User: The target is a leucine rich repeat protein from Leptospira: MKIMNLQKIGTLIFLCFLSQLKAEEKGHYQNLTKALKNPTDVQTLDLSNNKLITLPKEIGQLKELEWLSLSKNQLKTLPKEIETLKKLEELFLDDIPVLKSQEKKIQKLLPKAQIDFIEIKK

The starting antibody Fv, numbered sequentially along each chain, is: VH: QVQLVQSGAEVKKPGASVKVSCKAFGYPFKYRTIHWVRQAPGQGLEWVGWIRAFDGVTNYAQKFQGRVTMTRDTSISTAYMELSRLRSDDTAVYYCARQKRGDLALDIWGQGTMVTVSS VL: DIQMTQSPSSVSASVGDRVTIACRASESIDDPLNWYQQRPGKAPQLLIYATDKLQSGVPSRFSGSGSGTDFTLTINSLQPEDFATYYCQQGYDYRLTFGGGTKLEIK

Folding the sequences together gives this model.
Amino acid sequence: MKIMNLQKIGTLIFLCFLSQLKAEEKGHYQNLTKALKNPTDVQTLDLSNNKLITLPKEIGQLKELEWLSLSKNQLKTLPKEIETLKKLEELFLDDIPVLKSQEKKIQKLLPKAQIDFIEIKK
Amino acid sequence: QVQLVQSGAEVKKPGASVKVSCKAFGYPFKYRTIHWVRQAPGQGLEWVGWIRAFDGVTNYAQKFQGRVTMTRDTSISTAYMELSRLRSDDTAVYYCARQKRGDLALDIWGQGTMVTVSS
Amino acid sequence: DIQMTQSPSSVSASVGDRVTIACRASESIDDPLNWYQQRPGKAPQLLIYATDKLQSGVPSRFSGSGSGTDFTLTINSLQPEDFATYYCQQGYDYRLTFGGGTKLEIK
Repeated sequence: MKIMNLQKIGTLIFLCFLSQLKAEEKGHYQNLTKALKNPTDVQTLDLSNNKLITLPKEIGQLKELEWLSLSKNQLKTLPKEIETLKKLEELFLDDIPVLKSQEKKIQKLLPKAQIDFIEIKK
Repeated sequence: QVQLVQSGAEVKKPGASVKVSCKAFGYPFKYRTIHWVRQAPGQGLEWVGWIRAFDGVTNYAQKFQGRVTMTRDTSISTAYMELSRLRSDDTAVYYCARQKRGDLALDIWGQGTMVTVSS
Repeated sequence: DIQMTQSPSSVSASVGDRVTIACRASESIDDPLNWYQQRPGKAPQLLIYATDKLQSGVPSRFSGSGSGTDFTLTINSLQPEDFATYYCQQGYDYRLTFGGGTKLEIK
């Protein structure tokens, strides 16, 4: 085996290792704009405490989404497209009094999801 | 391989405190809730509370309110339960368990930590 | 606030038998009920979630059913490894309550 082939193998192993070290937590996002650039990769999305007044209908593009936090925002309703999130298992709507008053309606949109409407103690 | 590994057995005097750790492996710890459940010798399961790892929000059984504190350190994927003002009837095996997505079921359990409170 | 009563508290049965374990909630809630198996000296393991759904890796001889206040766990064709204590559990308002347990002894 030529010395170049051995160096290539070592370089490839090192680059694979660096790729693993440099990988973001794949599937885990905190920014909707970044999540929408690769929607099939998004398994968890944390948009808590972002002063959101509305949630864009594009949320429905995140077909692999399993976990979503919208806690501590100023949302008054959820877009109907949220019901297309067939894999959503957990949704956090903590400290959003307007949405807590709509608990039964929201649960009907996502009948399989665990939805939290917790008032967080100080 | 998804796993919860707890700290070792503890022997305490009445009035002391104990802090049990629960380290998670094989899943994104930050995005899951950890429950604590205890079992006194020869007795059934008793829910102590949960901690949501993402933001540290807790919910405690009324019986333990004011004596239990649950925390976590997401940088090392570890949840903690501290129980203070121990008494002999706190002697139990303490389990941590992961909440299943979309349910209040507990799908992964730690091996348990025996806490013995005796004079 | 919800209390869970299991019956019987213990049962003795032979390999191959059909065993039914009951769990009664103190009031009707719309939340699903879960079942756990605990073998002696071991941590509990989830068997059934959402009242009637088998957890991954659980043999099909286990089944759950029920609604309102009355729920059952059924073991069809009892096996020696099914010697264990079984717990029901419900969540209400994000708080969990376990039944008192049913000890299954193999004759």

Advisor: The structures and binding effects that follow may be plausible, but all are computed rather than measured.

User: Heavy Gly102, in CDR-H3, only grazes target Glu89, Glu90 and Gln114. Say whether mutating glycine 102 to glutamate raises predicted binding.

Advisor: It doesn't; predicted binding drops. The variant has no reliable pose, but an added negative charge near two target glutamates probably causes repulsion. The starting design remains the reference, meaning the best so far.

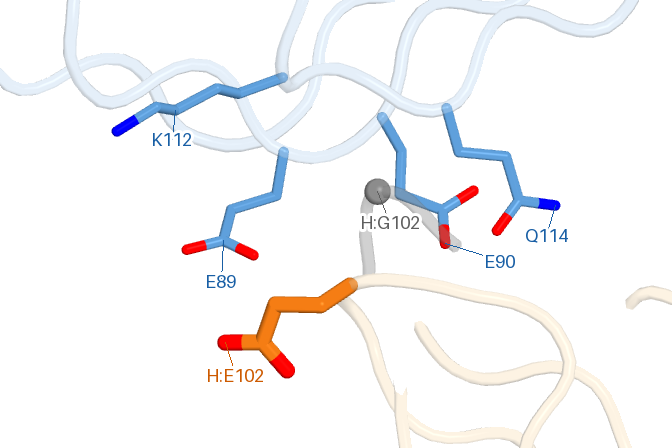
Heavy glycine 102 (gray) to glutamate (orange) is shown with target Glu89, Glu90, Lys112 and Gln114 (blue). Only one of the repeated predictions is pictured each time, with dashes for its possible hydrogen bonds; the discussion ignores those that don't recur across predictions.

User: Heavy Arg52, in CDR-H2, rests on target Phe92 and forms salt bridges with target Asp94 and Asp116. If arginine 52 were changed to tyrosine, would binding suffer?

Advisor: Yes, binding is predicted to suffer. The new contacts are uncertain, but neutral tyrosine cannot replace either salt bridge, which likely explains the loss.

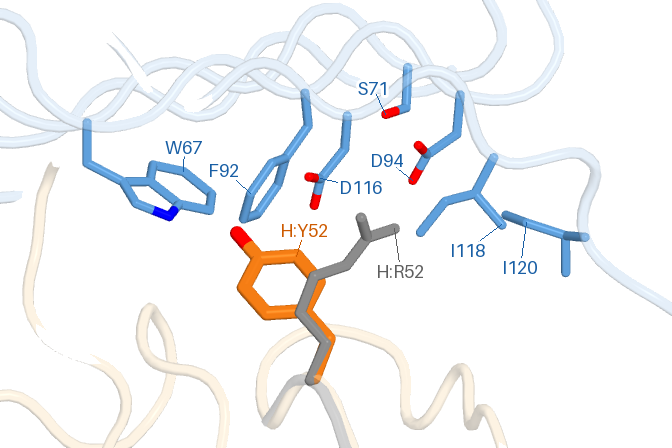
Heavy arginine 52 to tyrosine is overlaid on the reference pose, with target Phe92, Asp94 and Asp116.

User: Heavy Asp55, in CDR-H2, sits near the like charge of target Asp94. Does aspartate 55 to glutamate weaken or strengthen binding?

Advisor: It weakens predicted binding, and no dependable pose emerges. Glutamate keeps the negative charge on a longer side chain, which may aggravate the repulsion.

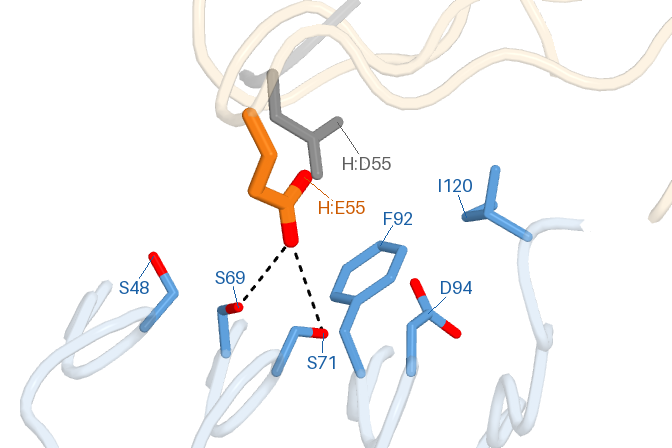
Heavy aspartate 55 to glutamate is shown with target Ser71, Phe92 and Asp94.

User: Light Tyr94, in CDR-L3, hydrogen bonds to the target backbone at Ile115 and Phe117 and lies against target Asp116 and Ile118. Say whether tyrosine 94 to leucine raises binding.

Advisor: It doesn't; it lowers computed binding. Leucine's placement is unclear, but its side chain cannot form hydrogen bonds, so the hold on the target backbone is probably lost.

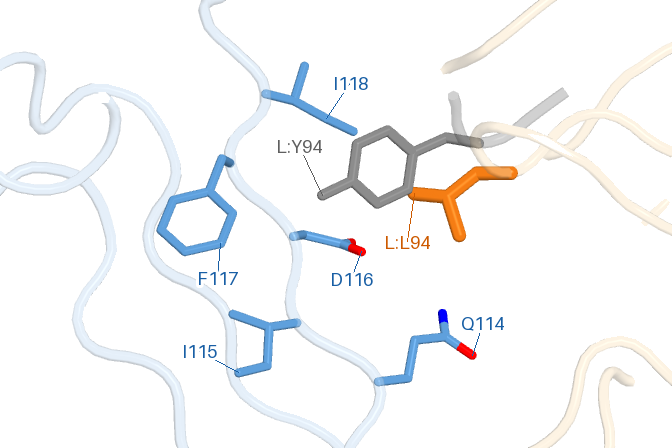
Light tyrosine 94 to leucine appears beside target residues Gln114 through Ile118.

User: Heavy Asp103, in CDR-H3, just brushes target Gln114. If aspartate 103 were changed to tyrosine, would binding suffer?

Advisor: No, predicted binding actually improves, and this variant becomes the reference. Heavy Tyr103 makes a backbone hydrogen bond to target Gln114. That bond needs no aromatic ring, so the benefit may come largely from removing a negative charge near an acidic surface.

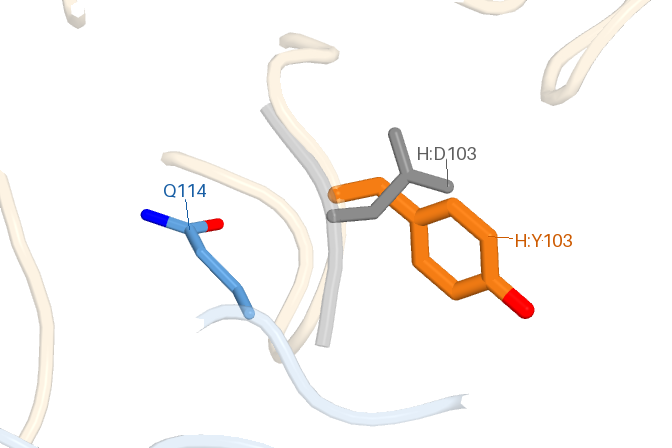
Heavy aspartate 103 to tyrosine is shown with target Gln114.

User: Heavy Trp50, in CDR-H2, presses against target Ile118. Does tryptophan 50 to methionine weaken or strengthen binding?

Advisor: It greatly weakens modelled binding, and the antibody cannot be placed with confidence. Flexible methionine presumably lacks the broad, rigid face that covers the target isoleucine and perhaps supports the antibody's neighboring loops.

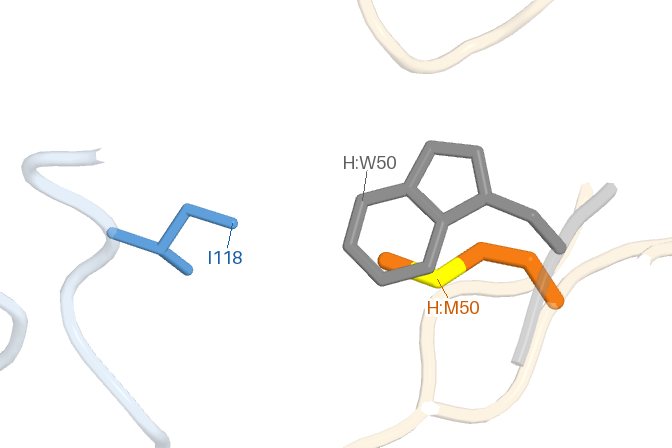
Heavy tryptophan 50 to methionine is shown with target Ile118.

User: Heavy Arg52 still touches target Phe92 and pairs with target Asp94 and Asp116. Say whether arginine 52 to lysine raises binding.

Advisor: It doesn't; predicted binding falls. Lysine keeps all three contacts, and light Tyr94 regains a hydrogen bond to the backbone of target Ile115, but heavy Arg101 loses its salt bridge with target Glu66. Charge alone seems insufficient, and arginine's wide, flat end may span the two aspartates better.

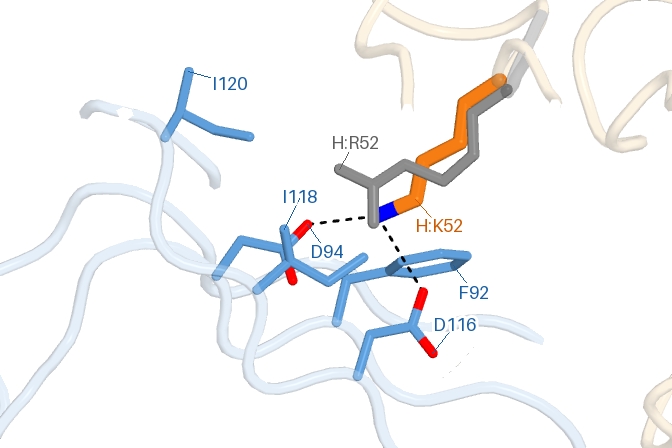
Heavy arginine 52 to lysine appears with target Phe92, Asp94 and Asp116.

User: Heavy Leu104, in CDR-H3, makes only glancing contact with target Gln114. If leucine 104 were changed to serine, would binding suffer?

Advisor: No, it is expected to hold steady, and the reference keeps leucine. Serine makes no lasting target contact, which suggests that leucine contributes little here.

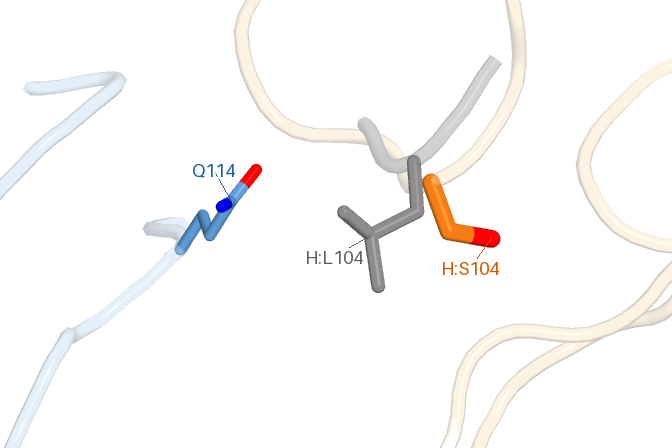
Heavy leucine 104 to serine is shown with target Gln114.

User: At that same position on the edge of target Gln114, does heavy leucine 104 to arginine weaken or strengthen binding?

Advisor: It strengthens predicted binding and joins heavy Tyr103 in the reference. Arginine lies along target Gln114 and forms a salt bridge with target Asp116. Elsewhere, heavy Phe54 gains contact with target Ser69, while light Tyr94 loses contact with target Asp116. The likely advantage is a charge pairing that neither leucine nor serine can offer.

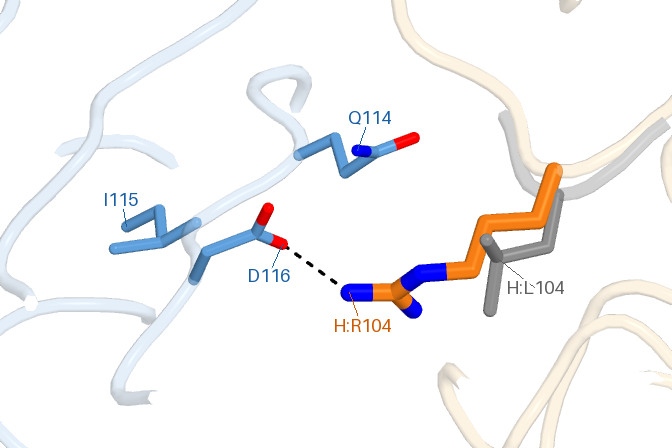
Heavy leucine 104 to arginine is shown with target Gln114, Ile115 and Asp116, with the earlier binder overlaid on the new pose.

User: Heavy Phe54, in CDR-H2, sits against target Asp46, Trp67, Ser69 and Phe92. Say whether phenylalanine 54 to asparagine raises binding.

Advisor: It doesn't; computed binding is about flat, so phenylalanine stays. Asparagine still touches target Trp67 and hydrogen bonds to target Asp46, which may compensate for the lost ring packing.

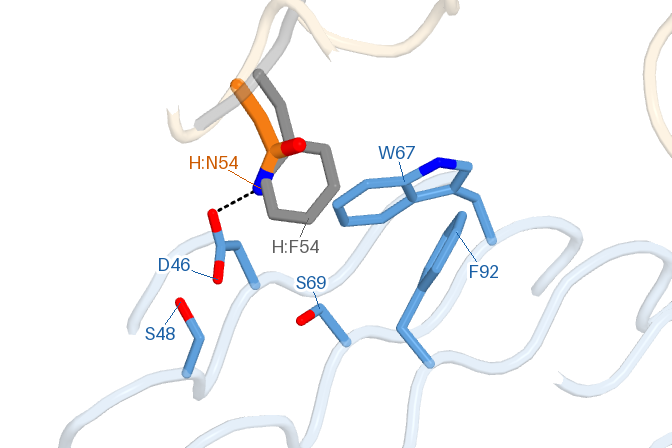
Heavy phenylalanine 54 to asparagine appears with target Asp46, Trp67, Ser69 and Phe92.

User: If heavy phenylalanine 54, with those same contacts, were changed to proline, would binding suffer?

Advisor: Yes, predicted binding suffers badly. Proline touches only target Trp67. Heavy Arg101 loses its packing and salt bridge with target Glu90, although light Tyr94 recovers contact with target Asp116. Proline supplies neither broad packing nor a substitute hydrogen bond, and its constrained backbone may also distort the loop.

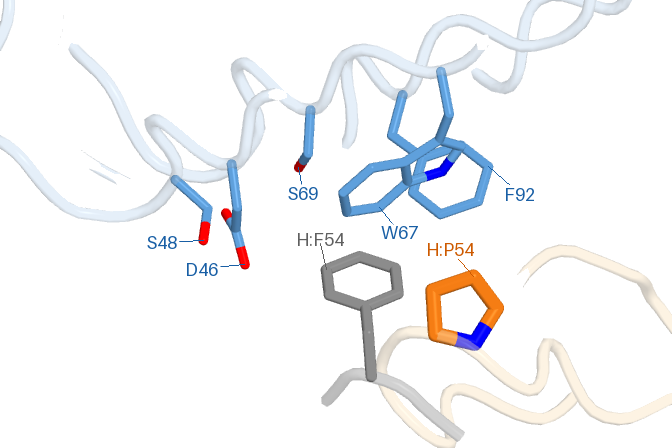
Heavy phenylalanine 54 to proline is shown with target Asp46, Trp67, Ser69 and Phe92.

User: Heavy Tyr31, in CDR-H1, nestles against target His28, Thr44 and Trp67. Does tyrosine 31 to leucine weaken or strengthen binding?

Advisor: It sharply weakens predicted binding. Leucine meets the same three residues, while heavy Arg101 loses its salt bridge with target Glu90. The contacts don't fully explain so large a drop, though a flat ring may fit the target's histidine and tryptophan better.

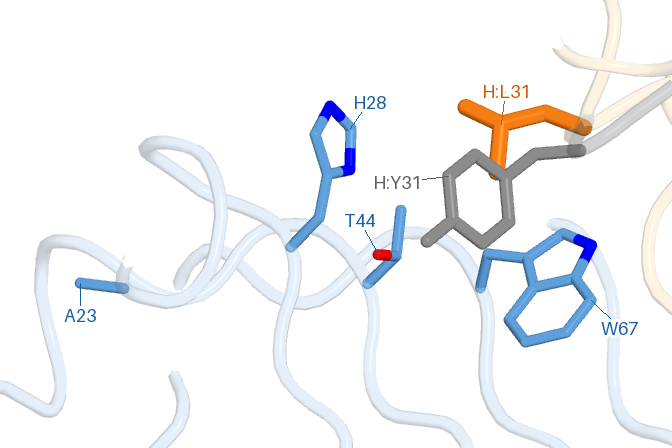
Heavy tyrosine 31 to leucine appears with target His28, Thr44 and Trp67.

User: Light Pro32, in CDR-L1, has no consistent contact with the target. Say whether proline 32 to lysine raises binding.

Advisor: It does in the predictions, and the mutation enters the reference. Lysine has no stable target contact either, but light Tyr94 again packs against target Asp116. The cause is unclear; a loop adjustment or longer-range attraction to the acidic surface could contribute.

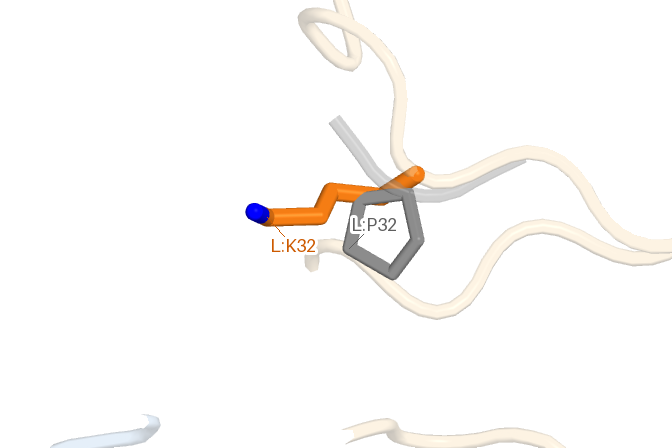
Light proline 32 to lysine is shown with no target residue near enough to draw.

User: Heavy Tyr103 now only skims target Gln114. If tyrosine 103 were changed to arginine, would binding suffer?

Advisor: No, modelled binding holds steady, and the reference keeps tyrosine. Arginine touches target Gln114 just as lightly. This fits the idea that being rid of aspartate matters more here than having a ring.

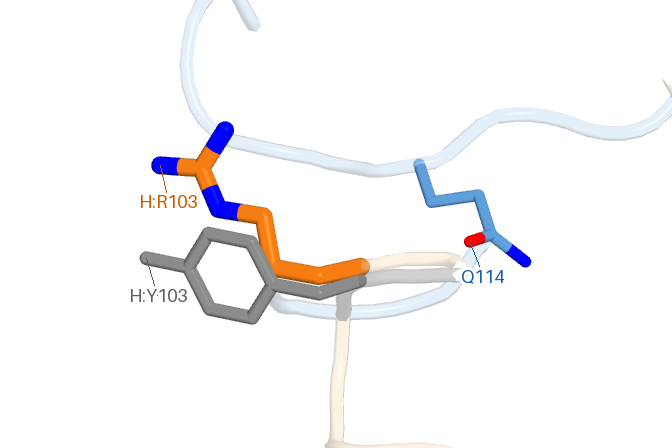
Heavy tyrosine 103 to arginine is shown with target Gln114.

User: In this reference, heavy Phe54 contacts target Trp67, Ser69 and Phe92. Does phenylalanine 54 to isoleucine weaken or strengthen binding?

Advisor: It weakens computed binding. Like proline, isoleucine retains only target Trp67. Hydrophobicity alone appears inadequate without phenylalanine's reach or asparagine's hydrogen bond.

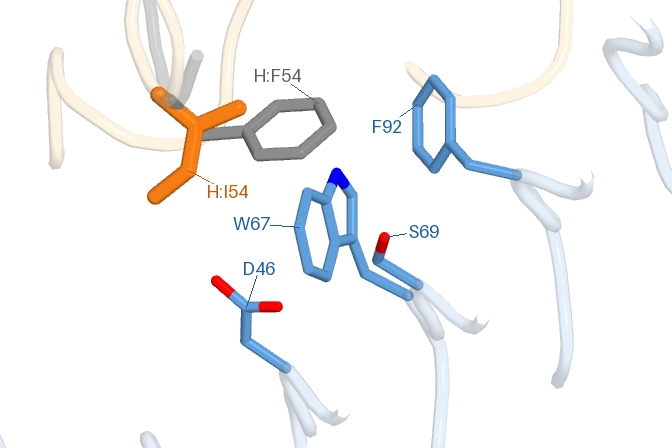
Heavy phenylalanine 54 to isoleucine appears with target Asp46, Trp67, Ser69 and Phe92.

User: Heavy Tyr31 still rests on target His28, Thr44 and Trp67. Say whether tyrosine 31 to asparagine raises binding.

Advisor: It doesn't; it lowers predicted binding. Asparagine hydrogen bonds to target His28, touches target Thr44 and makes a backbone hydrogen bond to target Trp67, while heavy Arg101 loses its salt bridge with target Glu89. Polar contacts seem to replace the ring's packing only in part.

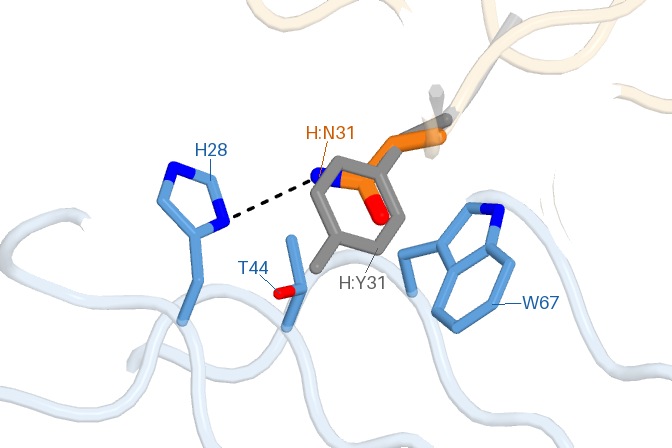
Heavy tyrosine 31 to asparagine is shown with target His28, Thr44 and Trp67.

User: Which design is best overall, and what does this target want from a binder?

Advisor: The best combines heavy aspartate 103 to tyrosine, heavy leucine 104 to arginine and light proline 32 to lysine. It is predicted to bind far better than the start, with a confidently modelled interface: VH: QVQLVQSGAEVKKPGASVKVSCKAFGYPFKYRTIHWVRQAPGQGLEWVGWIRAFDGVTNYAQKFQGRVTMTRDTSISTAYMELSRLRSDDTAVYYCARQKRGYRALDIWGQGTMVTVSS VL: DIQMTQSPSSVSASVGDRVTIACRASESIDDKLNWYQQRPGKAPQLLIYATDKLQSGVPSRFSGSGSGTDFTLTINSLQPEDFATYYCQQGYDYRLTFGGGTKLEIK

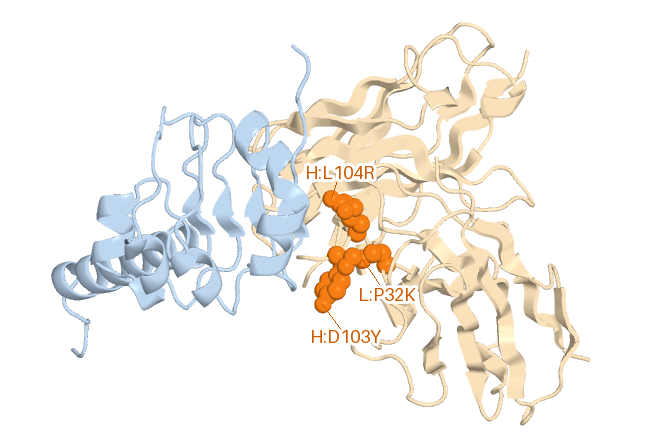
The final complex shows the target in pale blue and the binder in pale orange, with side chains that differ from the start as orange spheres.

The predictions favor arginines facing the target's acidic residues: heavy Arg52 with target Asp94 and Asp116, heavy Arg104 with target Asp116, and heavy Arg101, itself never varied, with target Glu66, Glu89 and Glu90.

They also favor aromatic side chains: heavy Tyr31 against target His28, Thr44 and Trp67, heavy Trp50 on target Ile118, and light Tyr94 hydrogen bonding to the backbone of target Phe117. Heavy position 54 takes either phenylalanine or a hydrogen-bonding asparagine. At the margins, heavy position 103 accepts tyrosine or arginine, and light position 32 does better with lysine than proline.

The predictions argue against acidic residues at heavy positions 102 and 103, glutamate at heavy 55, proline or isoleucine at heavy 54, and even the conservative lysine at heavy 52. They likewise disfavor giving up the rings at heavy 31, heavy 50 and light 94.